The target is a WD40/YVTN/BNR-like repeat-containing protein from Streptomyces.

Target sequence: MEDPLPRRHHRLPRPEEDPDLLLATTEAGVAKSTDGGQKFGDGSGQVLAFLSWPKEDALYGFDLAGGLHRSTDNGATWKKTGTVPGGQPQALTAVDANHILAATQNGVYESRDGGKTFTERLPISAGESH

Starting nanobody, numbered sequentially rather than by an antibody scheme: QVQLAETGGGLVQPGGARTLSCAASESISRFHNMGWYRQAPGKPRELVAEINEDGSTNYGDSLKGRFTISRDNAANTVNLQMNNLAPEDTALYYCNAYRADYLRGYNYWGQGTQVTVSS

Backbone model:
Amino acid sequence: MEDPLPRRHHRLPRPEEDPDLLLATTEAGVAKSTDGGQKFGDGSGQVLAFLSWPKEDALYGFDLAGGLHRSTDNGATWKKTGTVPGGQPQALTAVDANHILAATQNGVYESRDGGKTFTERLPISAGESH
Amino acid sequence: QVQLAETGGGLVQPGGARTLSCAASESISRFHNMGWYRQAPGKPRELVAEINEDGSTNYGDSLKGRFTISRDNAANTVNLQMNNLAPEDTALYYCNAYRADYLRGYNYWGQGTQVTVSS
């Protein structure tokens, strides 16, 4: 049985010219394809909800518990770098290896130290959480 | 349905101290994160302090050192110790709890407790 592809297009090609290497988020962890997405391996390891891979050395994943993780081996292993404030994660954009923007239900947070510390950049209005 | 109840608010003189407490209707060990937010009139809500499941903490800018968040598992509360209070700390303080499973995240909010710093 083929593992399910992630809902919401969580397939993320490596930024450099390797169209055969793709990553996907699944309920069982990050899954990898090495044949252009025709087959994915089983999801394993770190369960992540959002990935951002703007350049080869800046692969980040954001789990739904608020943890931010980085991989330096194309998603094979992950290290937790920190925990993003603000409650429910909603989006992740890594600008580069040190500069991360993370959207949460209670604000947008920015790190400039690779996800070790975060500063609130866009607080939300009271009563807008749901 | 999770319910959060804040206590400890009220009027305090500048330089004073106060402890806010958030009681939860279920075990606080079931949340990935709990914390305190505040909102002053005409300002956006902002993070004051939070404590994660693993015990790590985060604080709003310039609040670390004056404010300390802690978890009391026996009392089933998350507490905010506030020291050296100033008029700019006047705000409605809200407890928040967050829990996730793979598919969803859930935020819960208390109704808030007012802290007013004035002479």

All structures and binding effects described here are computed predictions, and none has been measured.

Q: What does S56F/Y102R, in the binder's CDR2 and CDR3 loops, do?

A: The mutant scores below the starting design, which remains the incumbent, or best design so far. CDR2 gains an aromatic ring and CDR3 trades one for a positive charge, but neither design docks reliably enough to interpret.

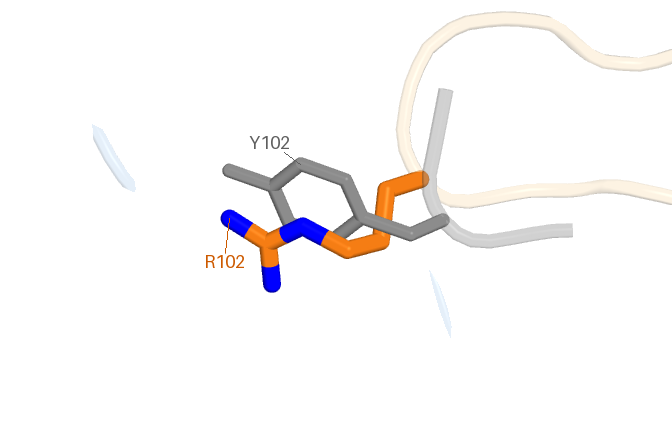
Y102R has no target residue near enough to draw; close-ups show old side chains in gray, new ones in orange and target residues in blue. Throughout, dashed lines are the polar contacts of just the one model drawn; the discussion ignores those that don't recur across predictions.

Q: How does N52K/G105D, in CDR2 and CDR3, fare?

A: It comes out behind in the prediction. Two neutral residues become charged, and the binder still has no credible placement.

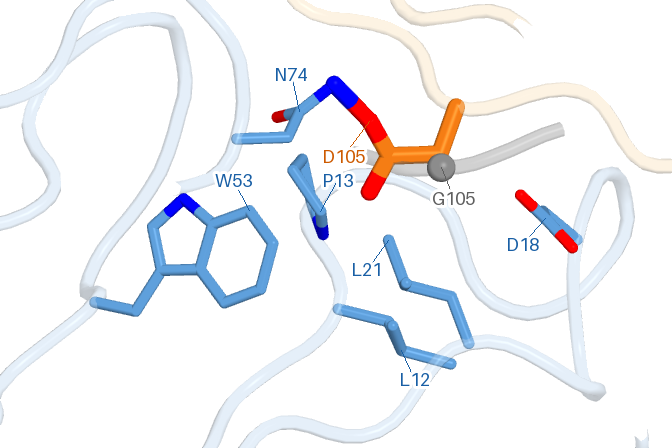
G105D is overlaid with target L12, P13, D18, L21, W53 and N74.

Q: What about two serines in CDR3, Y102S/G105S?

A: The modelled interaction gets weaker. A large ring and a flexible glycine give way to small polar residues, with no trustworthy contacts to explain the drop.

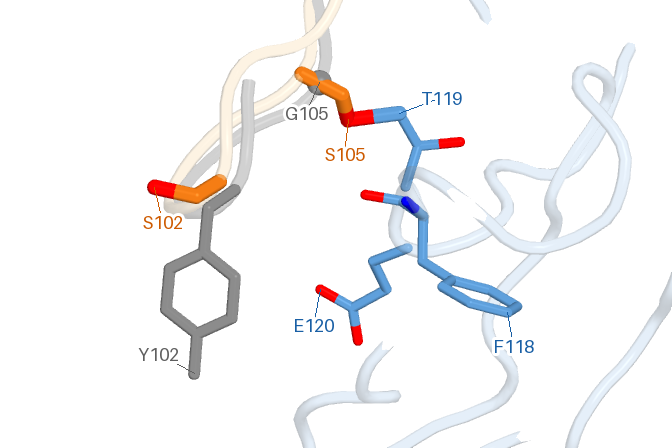
Y102S/G105S is overlaid with target F118, T119 and E120.

Q: What happens with E50S/D101L?

A: This mutant scores below the incumbent. Removing an acid from both CDR2 and CDR3 leaves the docking unresolved.

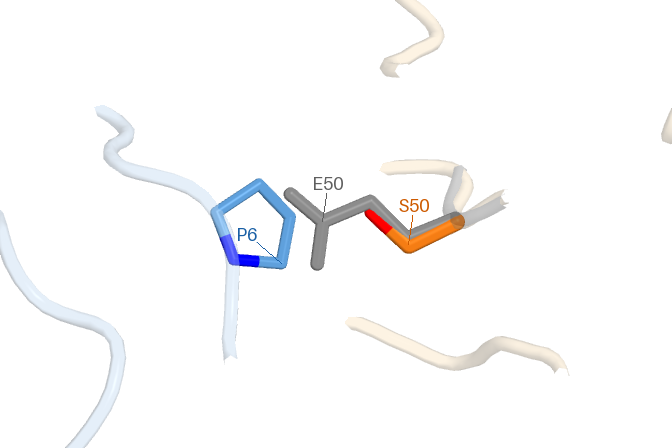
An overlay shows E50S with target P6.

Q: How does the CDR3 pair Y102M/L103G compare?

A: The prediction puts it behind. Methionine is more flexible than tyrosine and glycine loosens the backbone, but where the loop would meet the target remains unclear.

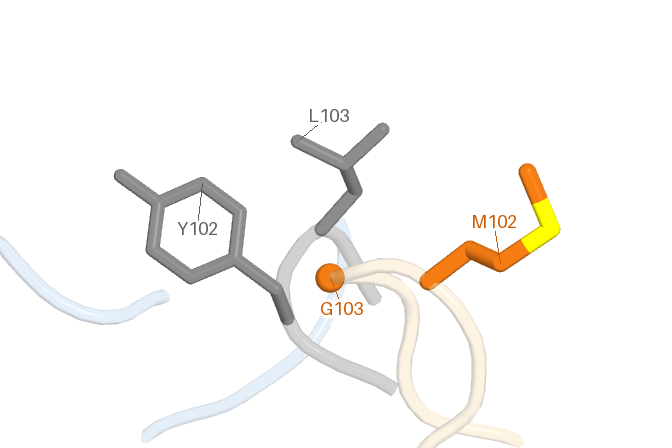
An overlay shows Y102M/L103G, with no target residue near enough to draw.

Q: What follows from A100I/N107H, also in CDR3?

A: The modelled interaction weakens. Both side chains grow, yet no dependable binding geometry emerges.

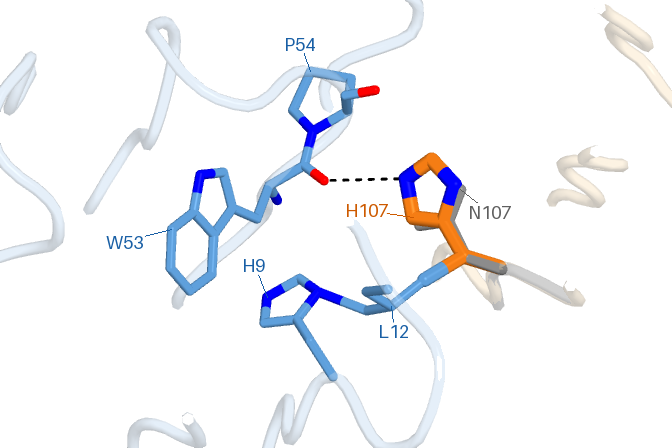
N107H is overlaid with target H9, L12, W53 and P54.

Q: What does N33K/S56F, in CDR1 and CDR2, do?

A: It comes out far ahead in the prediction and becomes the incumbent. The previously unplaced binder now settles on a site. Its K33 hydrogen-bonds to the backbone of target V84 and G86 and rests against G86, while its F56 makes no consistent contact. Lysine's long, positively tipped side chain suits exposed loop carbonyls, so K33 plausibly helps, although the two swaps are not separated.

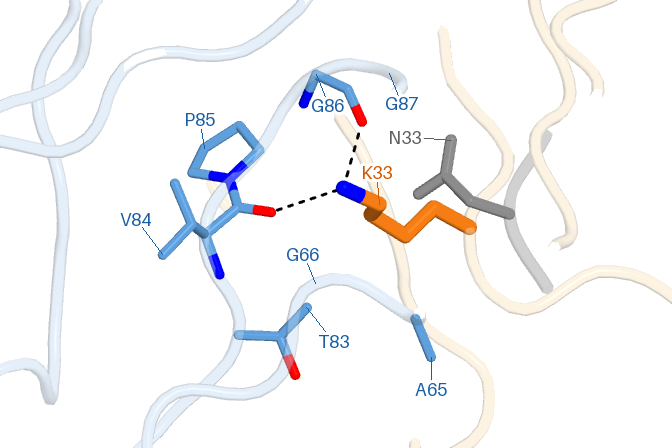
N33K is shown with target A65, G66 and T83 through G87.

Q: How does Y102E/L103I, in CDR3, fare?

A: It scores far below the new incumbent. Binder Y102 only grazes target E27 and L64, and binder L103 has no lasting partner, yet the mutant loses its defined placement. Repulsion between the new glutamate and target E27 is one possible cause.

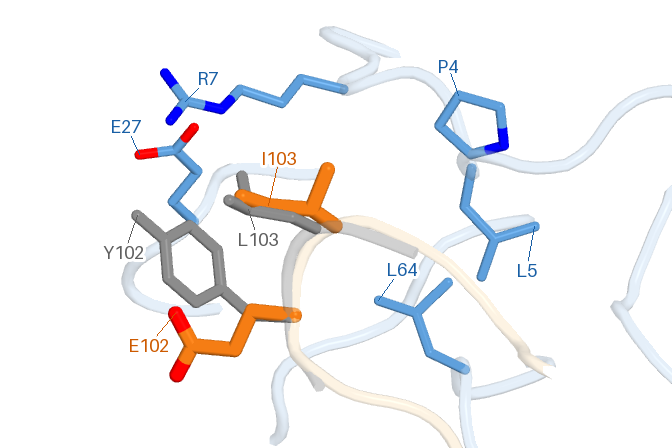
Y102E/L103I is overlaid with target P4, L5, R7, E27 and L64.

Q: What about G105Q/N107L, further along CDR3?

A: The modelled interaction gets much weaker. In the incumbent, the G105 backbone hydrogen-bonds to target Q88, and binder N107 bonds to target Q105 and N106. The mutant docks unreliably. Leucine cannot make those side-chain bonds, and glutamine may disturb a backbone shape that glycine allows.

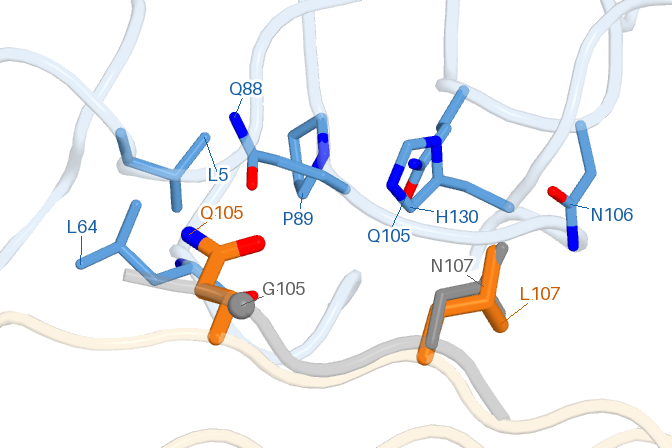
An overlay shows G105Q/N107L with target residues including Q88, P89, Q105 and N106.

Q: What happens with Y102S/G105A?

A: The mutant falls far behind in the prediction, and its position becomes uncertain. Even a methyl group may be too much where binder G105 meets target Q88, though losing the binder's Y102 ring could also matter.

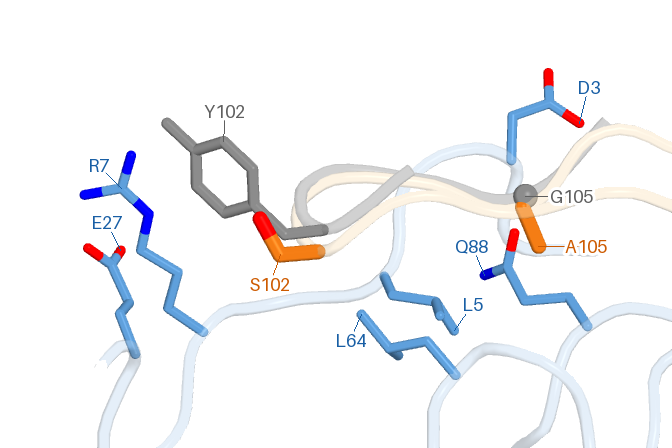
Y102S/G105A is overlaid with target residues including E27, L64 and Q88.

Q: How does N52Y/Y98E, in CDR2 and CDR3, compare?

A: It scores far below the incumbent. Binder N52 hydrogen-bonds to target T83, while binder Y98 bonds to the backbone of target L64 and lies against A65, G87 and Q88. No clear docking survives the swaps. Tyrosine may crowd the first site, and glutamate seems a poor substitute for a ring at the second.

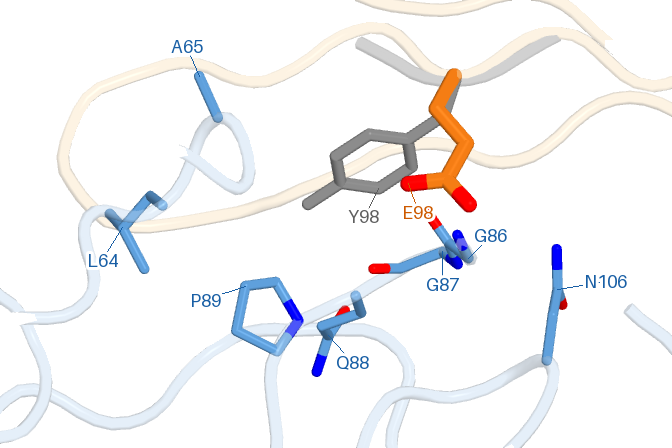
An overlay shows Y98E with target residues including L64, A65, G87 and Q88.

Q: What follows from K33I/R104L, in CDR1 and CDR3?

A: The modelled interaction weakens sharply, leaving no reliable placement. Isoleucine cannot reproduce lysine's hydrogen bonds to target V84 and G86. Binder R104 has no consistent contact to lose, making K33I the likelier cause, though it is not isolated.

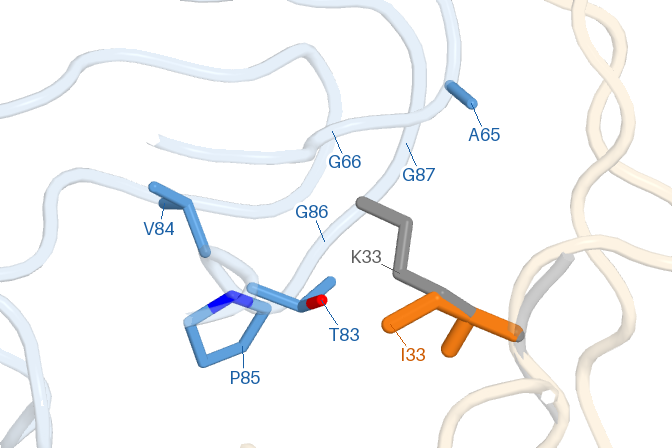
K33I is overlaid with target A65, G66 and T83 through G87.

Q: What does N52L/Y102Q do?

A: It comes out far behind in the prediction, with its docking in doubt. Leucine is about asparagine's size but cannot keep the hydrogen bond to target T83. Replacing the ring that brushes target E27 and L64 may add to the cost.

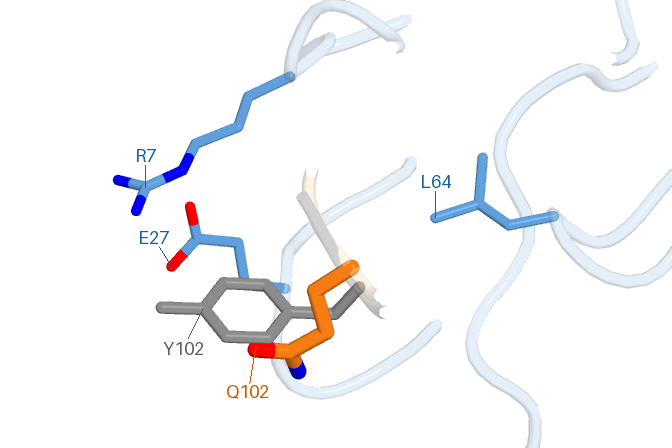
An overlay shows Y102Q with target R7, E27 and L64.

Q: How do the adjacent swaps R104L/G105Q fare?

A: The mutant scores far below the incumbent and has no settled position. Binder G105, whose backbone bonds to target Q88, is again replaced. Every mutant lacking this glycine loses ground, suggesting that its size or flexibility matters, but each carries a second swap.

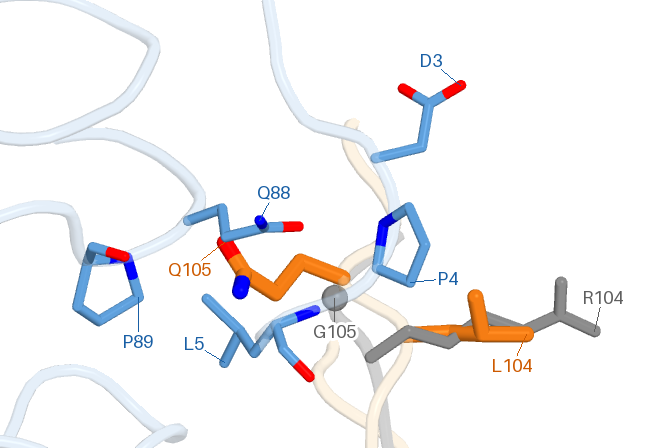
R104L/G105Q is overlaid with target D3, P4, L5, Q88 and P89.

Q: What about N52D/T57K, both in CDR2?

A: The modelled interaction gets stronger, and both swaps join the incumbent. Binder D52 keeps asparagine's hydrogen bond and packing with target T83 and adds a salt bridge to target K80. Binder K57 finds no regular partner, so the similarly shaped but charged aspartate is the more plausible contributor.

Elsewhere, binder F56 now lies against target K80, G82 and T83. The binder's R45, L47 and N96 lose contacts with target I124, E120 and N106, respectively.

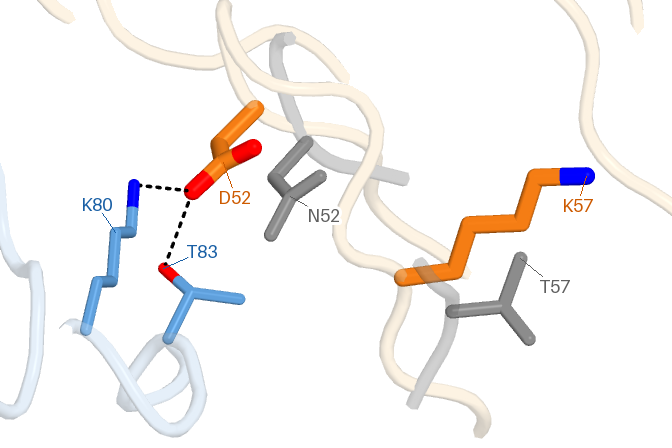
N52D/T57K is shown with target K80 and T83.

Q: What happens with Y102R/N107D, in CDR3?

A: It scores above the incumbent and replaces it. Binder D107, like the asparagine before it, leans on target Q105 and hydrogen-bonds to N106. Binder R102 skims target E27 and L64, where tyrosine skims only L64, and binder Y37 loses a hydrogen bond to target N106. Attraction to E27 might help, but the contacts do not clearly explain the gain.

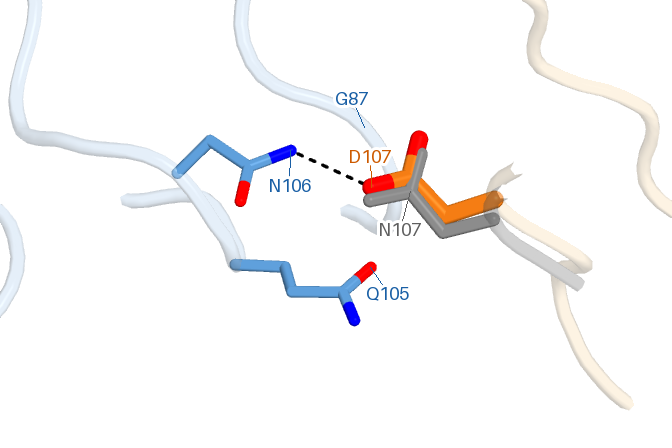
N107D is shown with target G87, Q105 and N106.

Q: How does Y98F/D101L, also in CDR3, compare?

A: The prediction puts it far behind. Binder F98 sits against target L64, A65 and Q88 but lacks the hydroxyl that bonds to the L64 backbone. Binder L101 loses aspartate's faint touch on L64, and binder D107 loses its bond to target N106. New contacts from binder K33 to target A65 and binder L103 to target E27 evidently do not compensate. The missing hydroxyl is a reasonable suspect, though D101L may share the blame.

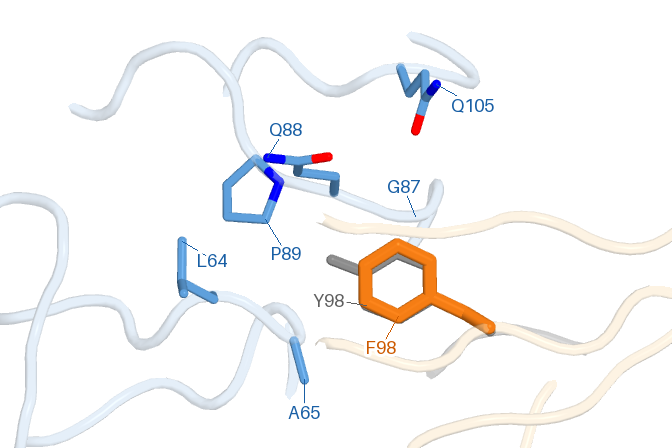
Y98F is shown with target L64, A65, G87, Q88, P89 and Q105.

Q: What follows from D52N/F56S, which restores two starting residues in CDR2?

A: The modelled interaction gets much weaker, and the binder can no longer be placed reliably. Asparagine gives up the salt bridge to target K80, and serine removes the ring covering target K80 through T83. An earlier incumbent docks with N52, which hints that losing F56 matters too.

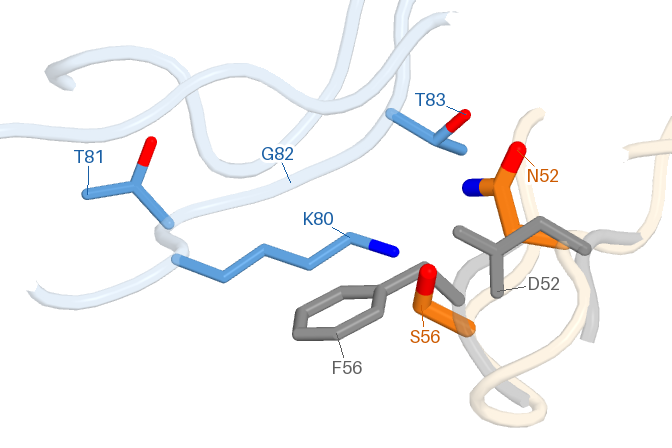
D52N/F56S is overlaid with target K80, T81, G82 and T83.

The best design overall carries N33K/N52D/S56F/T57K/Y102R/N107D. It comes out far ahead of the start in the prediction, with moderate confidence in its interface.

Final sequence: QVQLAETGGGLVQPGGARTLSCAASESISRFHKMGWYRQAPGKPRELVAEIDEDGFKNYGDSLKGRFTISRDNAANTVNLQMNNLAPEDTALYYCNAYRADRLRGYDYWGQGTQVTVSS

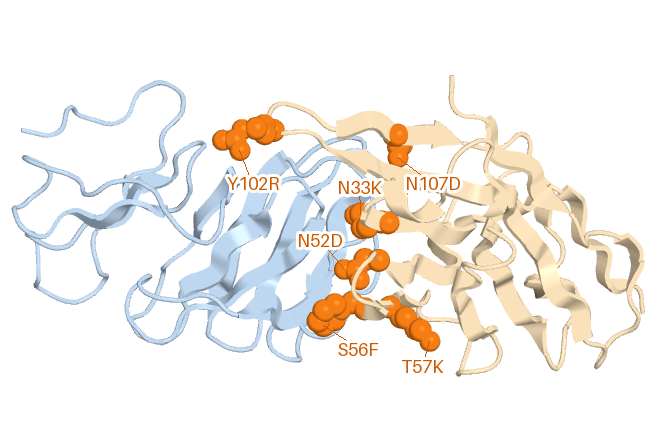
The whole complex shows the target in pale blue and the binder in pale orange, with side chains that differ from the start as orange spheres.

Along the target's K80 to T83 strand, the predictions favor acids and an aromatic ring: binder D52 and D54 pair with K80, while F56 covers the strand. The target's exposed backbone calls for hydrogen-bonding side chains, with binder N58 reaching T83, K33 reaching V84 and Y37 reaching G86. Binder L47 and E50 pack against target P85.

In CDR3, the predictions favor tyrosine at 98 for its ring and its bond to target L64, glycine at 105 beside target Q88, and a small polar residue such as aspartate at 107 beside target N106. Arginine at 102 appears to suit the edge near target E27. They disfavor hydrophobic replacements at binder 33, 52 and 107, an acid at 102, any side chain at 105, and loss of the ring at 56 or the hydroxyl at 98. Because the swaps come in pairs, each preference remains an inference.